The starting design is an antibody Fv that sits on a DUF6881 domain-containing protein from Dyella, touching it with both chains.

Target sequence: MEYIRVLWKGVGLGYPIEILLEIGPDGYQRRKVERFADGRVALASARFAEGDTRLDETPSPSLAEIDADPEFVAQRMTRMEFERAWNDGFLTRRATS

Starting design: VH: QVQLQESGPGLVKPSQTLSLSCTVSGGSVSDSDYVWSWIRQYPGKGLEWIGYIYNPDYTYYNPSLKSRITISQHTSENQFSLKLNSVTVADTAVYYCARGPVDQGPHSSFDIWGQGTMVTVSS VL: QSVLTQPPSASGSPGQSVTISCTGTSSNMFYPNYYSWYQHHPGKAPKLIISEDNKRPSGVPDRFSGSKSGNTASLTVSGLQAEDEAEYYCSSNNPKNGLVFGGGTKLTVL

Computed backbone of the complex, before any changes:
């Protein structure tokens, strides 16, 4: 498993300012966390997708590919950091529903 | 059932500020499910998105116009407005207001439009 | 500055089919482009007729259909009727520029 944190510069309301990726050994996304400028968090996995937050149907771009694009800043993150963000997003979603 | 109607002066002199209002009926401009947008159509040319307002603290503007645009919400009149500063003849267009979902992602579109108001910038 | 390229005009006879193309030039690695189509009769409000490449909003006749291949969207109007004579605009939502429109296609019913 690989975990990547992506910052997306200068985007509008319906696009995430931060994207967190869990990528399997096969190169496909397993889970995704997206955070938006208004503080909204959206989650995706094989079991569900929230709004426009969905797993890619093709192999995920690598950290190097993402960071080479001037629109993004990409860095490696730990599994523990990803799980914290996932759980916080899941609890926030449940609390508001 | 929601309807949008543009209003404002049809003629504006160069270097002045263009001010338009959009009146929302059958719904609320403060409905948190929607964004409220301005779009314009040049004479004999295509459409250009100007910007939208979600709430008083969140507006999003077309980068090409951003320095000249103010979009505001007026909840007591159930309206939202456009101010475009320092107009030139190039700002002559039909101006539309429109509604779209708050989730302004790649799938979103503007489902309700006003009929438009012609604004001419001329000396 | 958006570039969605449409032919400036199209025409067809009543009962025939006409296809209008819309070609985009940009996408990003996380969000594919999705296309919408608006019908505009002069003096009236623009009407959303296709969203998300191929979805018809309620009240839009099923003779309007949309598709996408790569960065090219297509609107097909089958069973062409006189009332279909209008301007047709494609659009795509751009993460930085918001709603981006094509130049429009004037459809003439012969």

Numbering is sequential along each chain. All structures and binding outcomes here are computational predictions and have not been measured.

Heavy-chain Y52, Y54, Y58 and Y60 gather around the target loop from V11 to L13, while CDR-H3 reaches target D52. Light-chain M29 and F30 rest on a hydrophobic patch that includes target P61 and I66, and light-chain Y31 and P95 lie against target W8 and Y15.

## Light-chain 28 and 96

The light-chain N28→S/K96→Q variant is predicted to bind the target far better than the starting design. S28 still rests against target W8. Q96, like the lysine, hydrogen-bonds to the backbone of target K9 and touches E71, so neither contact needs a positive charge. Light-chain P95 loses its backbone hydrogen bond to target G12. The contacts do not explain the gain, but both changes enter the running best.

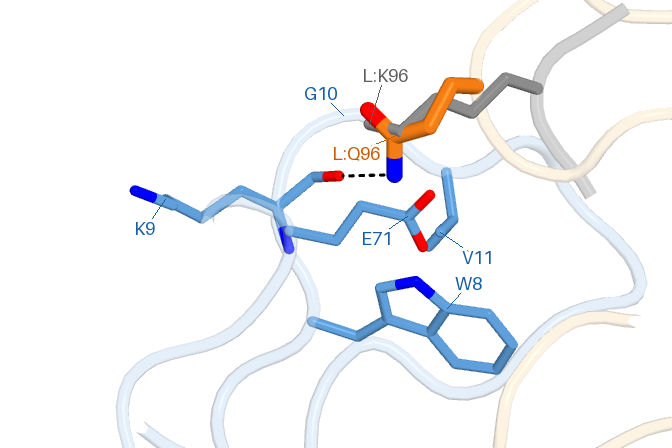
Light-chain K96→Q near target K9 and E71, with the old side chain gray, the new one orange and target residues blue. The close-ups each come from a single predicted structure, whose polar contacts are dashed; a bond that most other predictions lack is treated as absent in the text.

## Light-chain 29 and 31

After light-chain M29→H/Y31→L, the binder is expected to show a large loss in affinity relative to the running best. M29 lies against target P61, I66 and F72, whereas histidine finds no stable contact. L31 keeps target W8 and Y15 but gives up P16, D52 and the tyrosine's hydrogen bond to E34. Either change could be responsible.

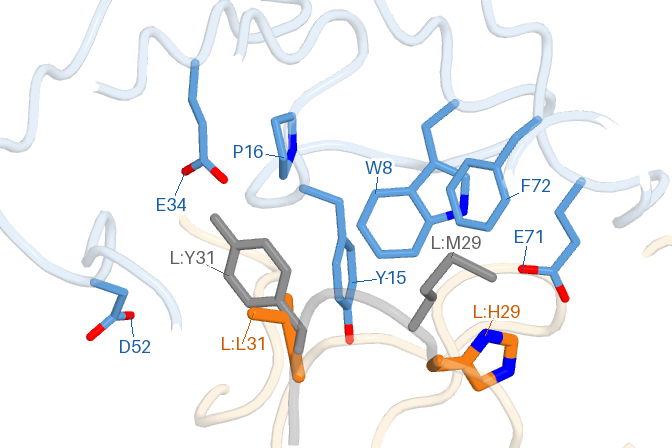
Light-chain M29→H/Y31→L with target W8, Y15, E34 and F72.

## Light-chain 29

For light-chain M29→N, the computed verdict is strongly destabilizing for binding. Asparagine loses the methionine's hold on target P61, I66 and F72. Its neighbours suffer too: S28 leaves target W8, and F30 leaves target I66. A short polar side chain probably cannot reach or cover this greasy surface.

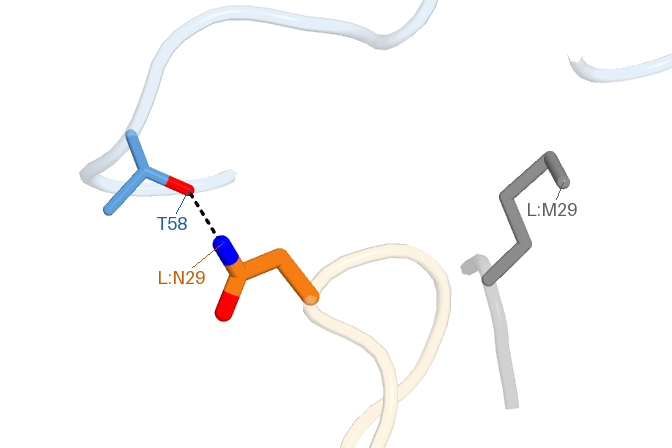
Light-chain M29→N near target T58, with the old binder laid onto the new pose.

## Heavy-chain 60

After heavy-chain Y60→G, the predicted affinity for the target is lower. The tyrosine covers target V11 and G12 and hydrogen-bonds to the backbone of G10 and G12, while glycine makes no lasting contact. Heavy-chain Y58 also trades its backbone hydrogen bond from target L13 to A37, suggesting that the ring at 60 helps seat its neighbour.

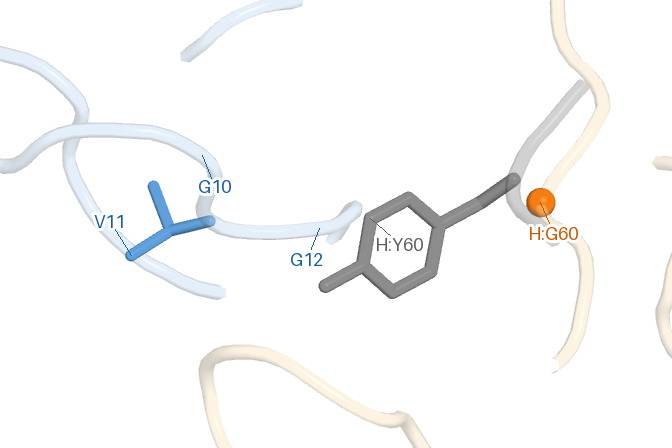
Heavy-chain Y60→G beside target G10, V11 and G12.

## Heavy-chain 105 and light-chain 30

The variant with heavy-chain G105→Y/light-chain F30→V is predicted to bind far worse. The model cannot place this binder reliably, so its new contacts are unknown. Valine may be too small to replace F30 against target I19, P61, I66 and F72, or tyrosine may crowd the spot where G105 grazes target G14 and Y15.

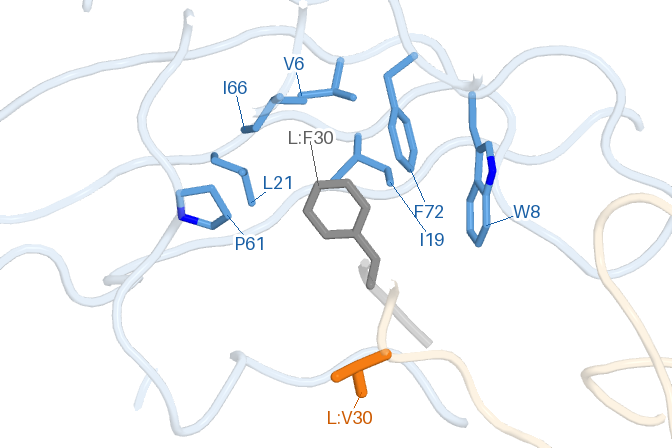
Light-chain F30→V with target I19, P61, I66 and F72.

## Heavy-chain 60 and light-chain 94

After heavy-chain Y60→F/light-chain N94→S, the binder is expected to gain affinity over the running best. Phenylalanine still covers target V11 and G12, so the tyrosine's hydrogen bonds appear dispensable. S94 brushes target Y15, where asparagine had no regular contact. Light-chain P95 regains its backbone bond to target G12, and Q96 now touches target G10. Both changes are carried forward, their separate shares unknown.

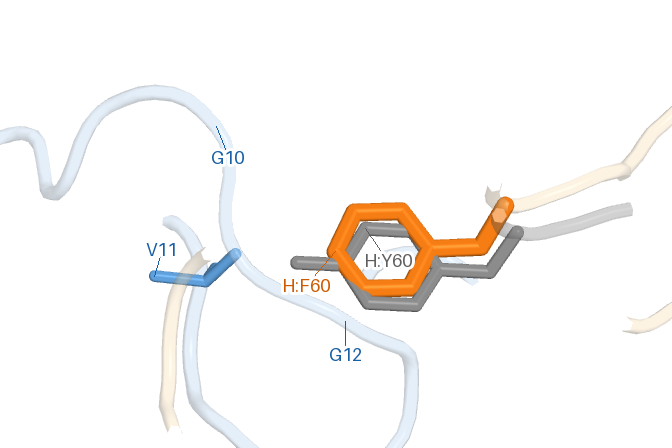
Heavy-chain Y60→F beside target G10, V11 and G12.

## Light-chain 94 and 95

For light-chain S94→N/P95→V, the modelled effect on binding is strongly destabilizing. The restored asparagine no longer brushes target Y15. Valine keeps target W8 and Y15 and adds V11, but lacks the proline's backbone bond to G12. Light-chain Q96 also lets go of target K9 and G10. Proline's rigidity may hold CDR-L3 in shape, though the reversal at 94 could contribute.

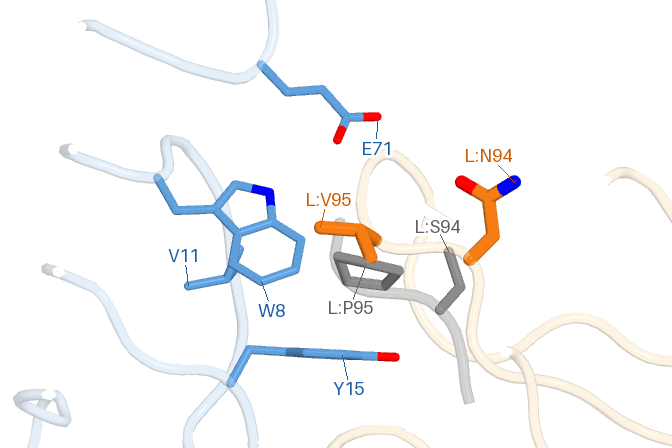
Light-chain S94→N/P95→V with target W8, V11 and Y15.

## Light-chain 31

After light-chain Y31→K, the predicted affinity is higher. Lysine preserves the packing against target W8, Y15 and P16, replaces the hydrogen bond to E34 with a salt bridge, and hydrogen-bonds to the backbone of D52. Its hydrocarbon stem seems to stand in for the ring while its charged tip reaches the acid. K31 joins the running best.

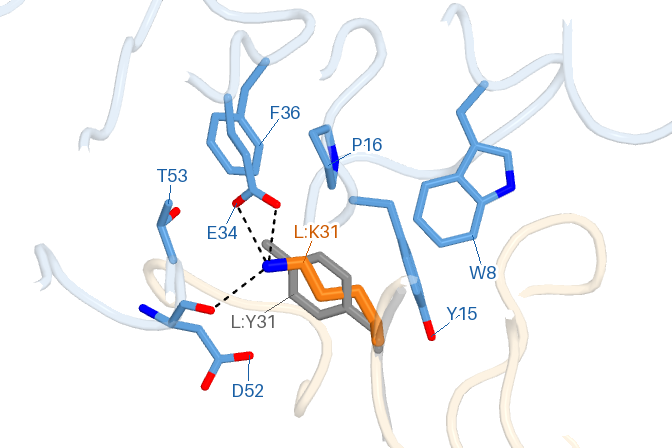
Light-chain Y31→K among target W8, Y15, P16, E34 and D52.

## Heavy-chain 105 and light-chain 28

The variant with heavy-chain G105→W/light-chain S28→P is predicted to bind worse. Tryptophan presses on target D52, which glycine only skims, and heavy-chain P106 loses that contact. P28 touches target W8 as serine does, but light-chain F30 comes away from it. Added bulk or a stiffened backbone may be displacing useful neighbours.

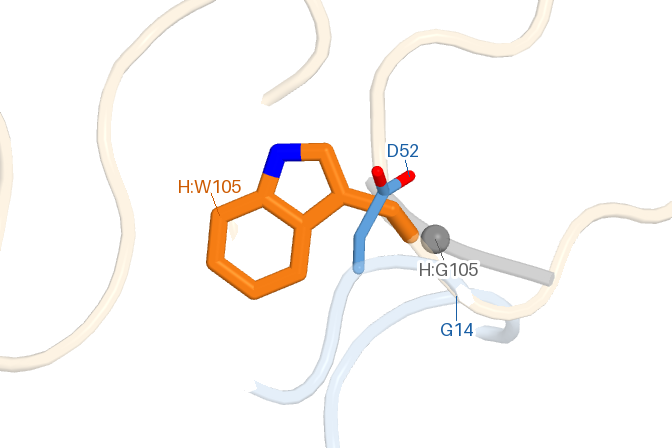
Heavy-chain G105→W near target G14 and D52.

## Heavy-chain 60 and light-chain 31

After heavy-chain F60→R/light-chain K31→Q, the binder is expected to lose much affinity against the running best. Arginine retains target V11 and G12 and adds a hydrogen bond to the G10 backbone. Glutamine keeps target W8 and Y15 but loses P16, the E34 salt bridge and the D52 backbone bond. The contacts point toward position 31 without isolating it.

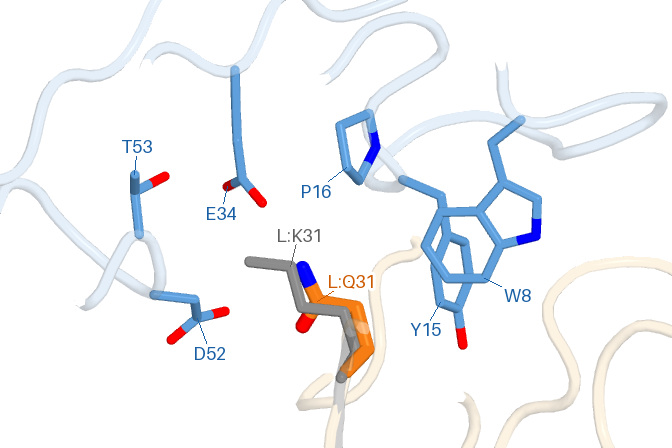
Light-chain K31→Q with target W8, Y15, P16, E34 and D52.

## Heavy-chain 60 and light-chain 94

For heavy-chain F60→G/light-chain S94→E, the computed verdict is strongly destabilizing. Glycine again uncovers target V11 and G12, while glutamate, like serine, only grazes target Y15. The loss agrees with the earlier glycine variant, although the new negative charge may add to it.

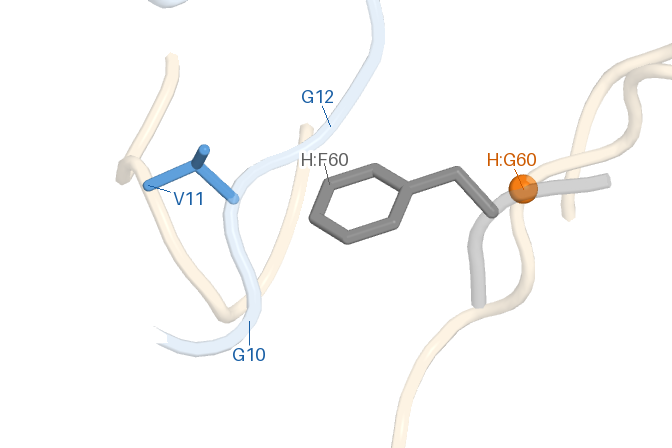
Heavy-chain F60→G beside target G10, V11 and G12.

## Light-chain 34 and 94

After light-chain Y34→R/S94→P, the predicted affinity is lower. Arginine forms a salt bridge with target D52, replacing the tyrosine's hydrogen bond and packing. P94 still brushes target Y15, but light-chain P95 loses its bond to target G12 and Q96 leaves target G10. The new ion pair may not repay the lost ring and the disturbance to CDR-L3.

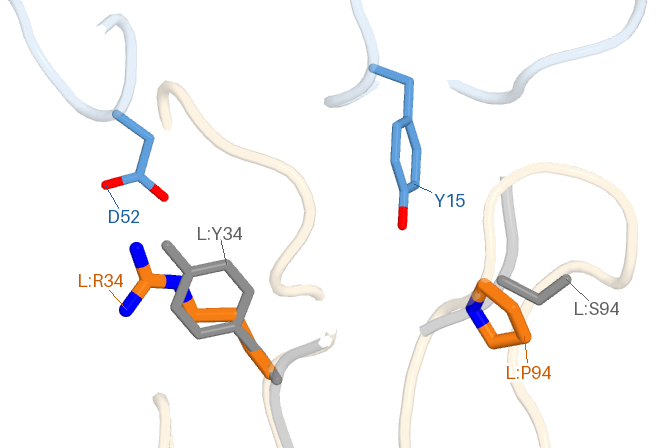
Light-chain Y34→R/S94→P with target Y15 and D52.

## Heavy-chain 60 and 105

The heavy-chain F60→W/G105→T variant is predicted to bind far worse. Tryptophan covers target V11 and G12 as phenylalanine does, threonine leans on target D52 where glycine hardly touches, and light-chain Q96 loses target G10. These small shifts do not account for so large a drop.

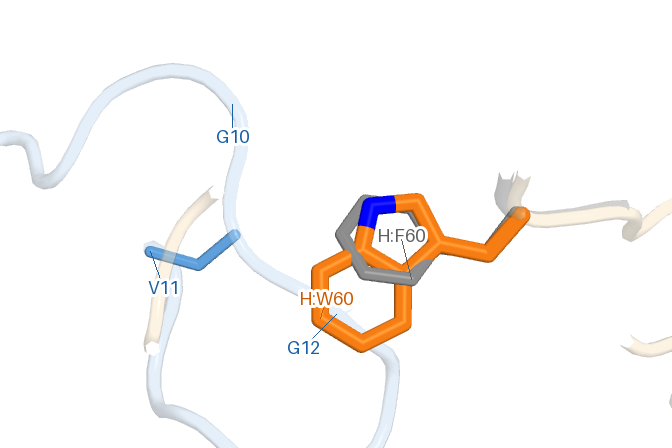
Heavy-chain F60→W beside target G10, V11 and G12.

## Heavy-chain 58 and 105

After heavy-chain Y58→H/G105→E, the binder is expected to show a loss in affinity relative to the running best. Histidine touches target D38, abandoning the tyrosine's packing on L13 and A37 and its hydrogen bond to the L13 backbone. E105 hydrogen-bonds to target D52 through its own backbone but brings like charges together, and heavy-chain P106 loses that contact. Both changes plausibly cost something.

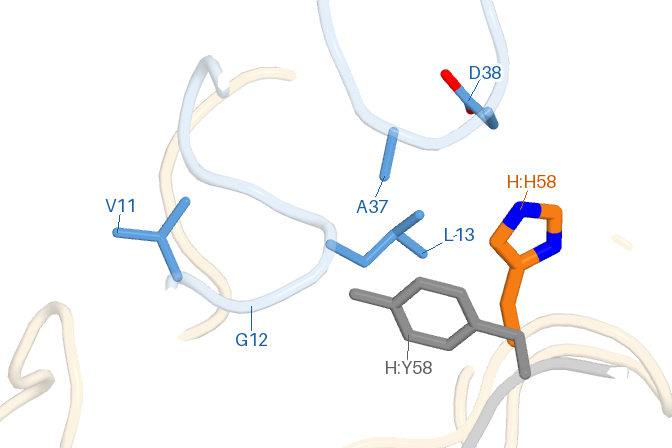
Heavy-chain Y58→H near target L13, A37 and D38.

## Heavy-chain 104

For heavy-chain Q104→N, the modelled effect on binding is about neutral. Glutamine rests against target R40, whereas the shorter asparagine only skirts F36, R40, G51 and D52. That packing seems to contribute little, and the running best keeps Q104.

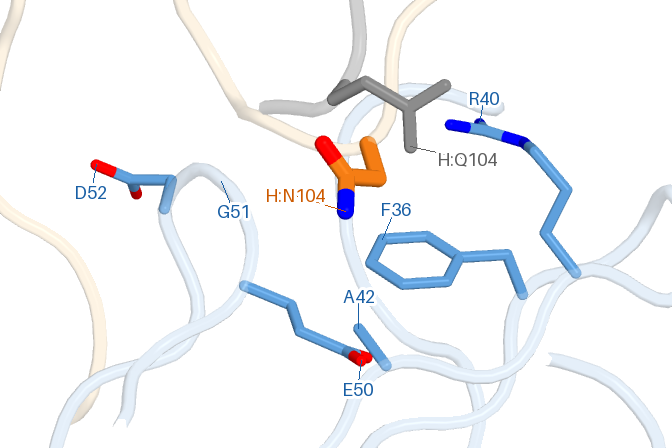
Heavy-chain Q104→N with target F36, R40, G51 and D52.

## Heavy-chain 58 and light-chain 30

After heavy-chain Y58→F/light-chain F30→H, the predicted affinity is much lower. F58 keeps target L13 and A37 but cannot hydrogen-bond to the L13 backbone. H30 leaves the pocket of target V6, W8, I19, L21, P61, I66 and F72 to hydrogen-bond with D56, and light-chain M29 loses target P61 and I66. Emptying the pocket is probably the greater cost, though neither change is tested alone.

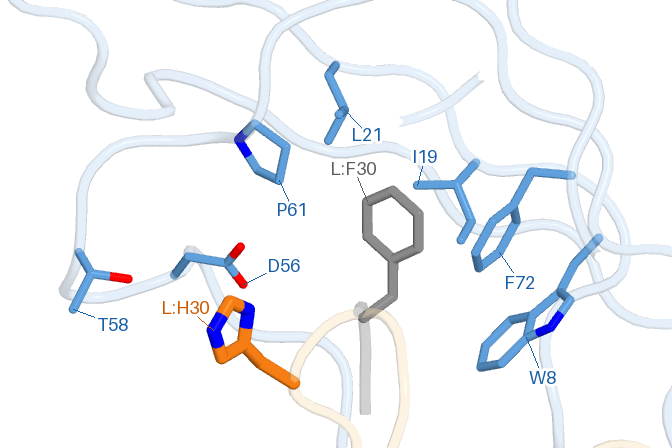
Light-chain F30→H with target W8, I19, L21, D56 and F72.

## Light-chain 31

The light-chain K31→F variant is predicted to bind far worse. Phenylalanine retains the packing on target W8, Y15 and P16, but can form neither the E34 salt bridge nor the D52 backbone bond. Since lysine and tyrosine both bond to target E34, while leucine, glutamine and phenylalanine do not, this position appears to need that polar link as well as packing.

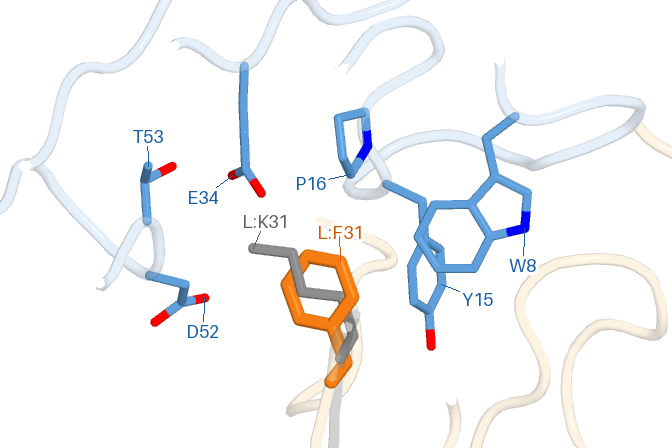
Light-chain K31→F among target W8, Y15, P16, E34 and D52.

## Light-chain 29

After light-chain M29→Q, the binder is expected to show lower affinity than the running best. Glutamine still reaches target P61 and F72 but loses I66. Its methionine-like length may preserve contacts that asparagine and histidine miss, while its polar amide remains a poorer match for the surface.

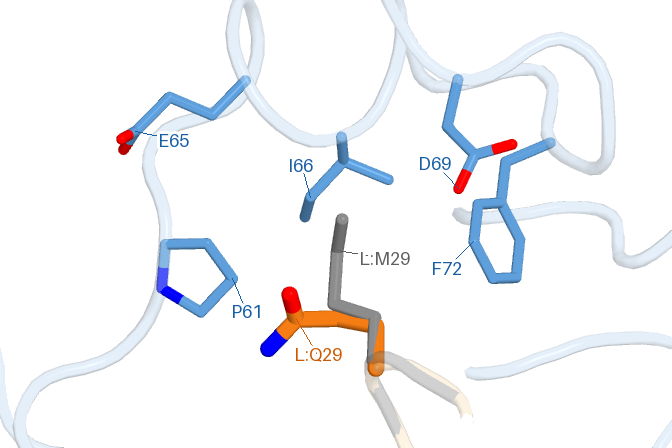
Light-chain M29→Q with target P61, I66 and F72.

## The resulting design

The overall best carries heavy-chain Y60→F and light-chain N28→S/Y31→K/N94→S/K96→Q. It is predicted to bind far better than the starting design, with a confidently modelled interface.

Final design: VH: QVQLQESGPGLVKPSQTLSLSCTVSGGSVSDSDYVWSWIRQYPGKGLEWIGYIYNPDYTFYNPSLKSRITISQHTSENQFSLKLNSVTVADTAVYYCARGPVDQGPHSSFDIWGQGTMVTVSS VL: QSVLTQPPSASGSPGQSVTISCTGTSSSMFKPNYYSWYQHHPGKAPKLIISEDNKRPSGVPDRFSGSKSGNTASLTVSGLQAEDEAEYYCSSNSPQNGLVFGGGTKLTVL

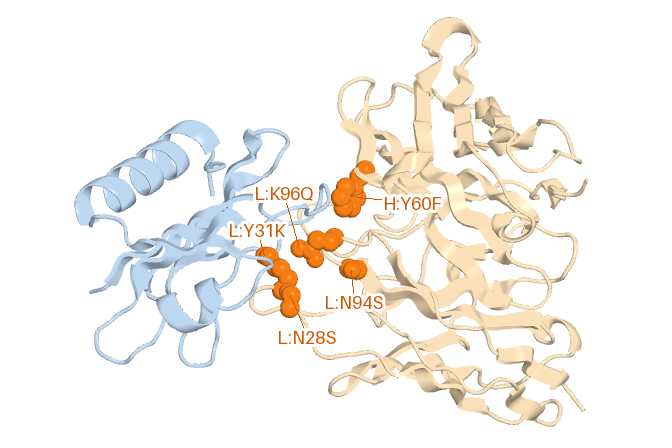
The final complex, with the target pale blue, the binder pale orange and side chains that differ from the start as orange spheres.

## What the target favors

The predictions favor three neighbouring light-chain anchors: a long nonpolar methionine at 29 against target P61, I66 and F72, phenylalanine at 30 in the hydrophobic pocket, and lysine at 31 passing W8, Y15 and P16 to pair with E34. On the heavy chain, they favor a ring at 60 over target V11 and G12, with phenylalanine sufficient.

On evidence from paired changes only, they also favor heavy-chain Y58 at target L13, light-chain Y34 at target D52, light-chain P95 against target W8 and Y15, and light-chain S28, S94 and Q96. Heavy-chain 104 accepts either glutamine or asparagine.

They disfavor polar residues at light-chain 29 and 30, side chains at light-chain 31 that cannot bond to target E34, and glycine at heavy-chain 60. Heavy-chain 105 looks safest as glycine, since every variant replacing it has lower predicted affinity, although each also carries another change.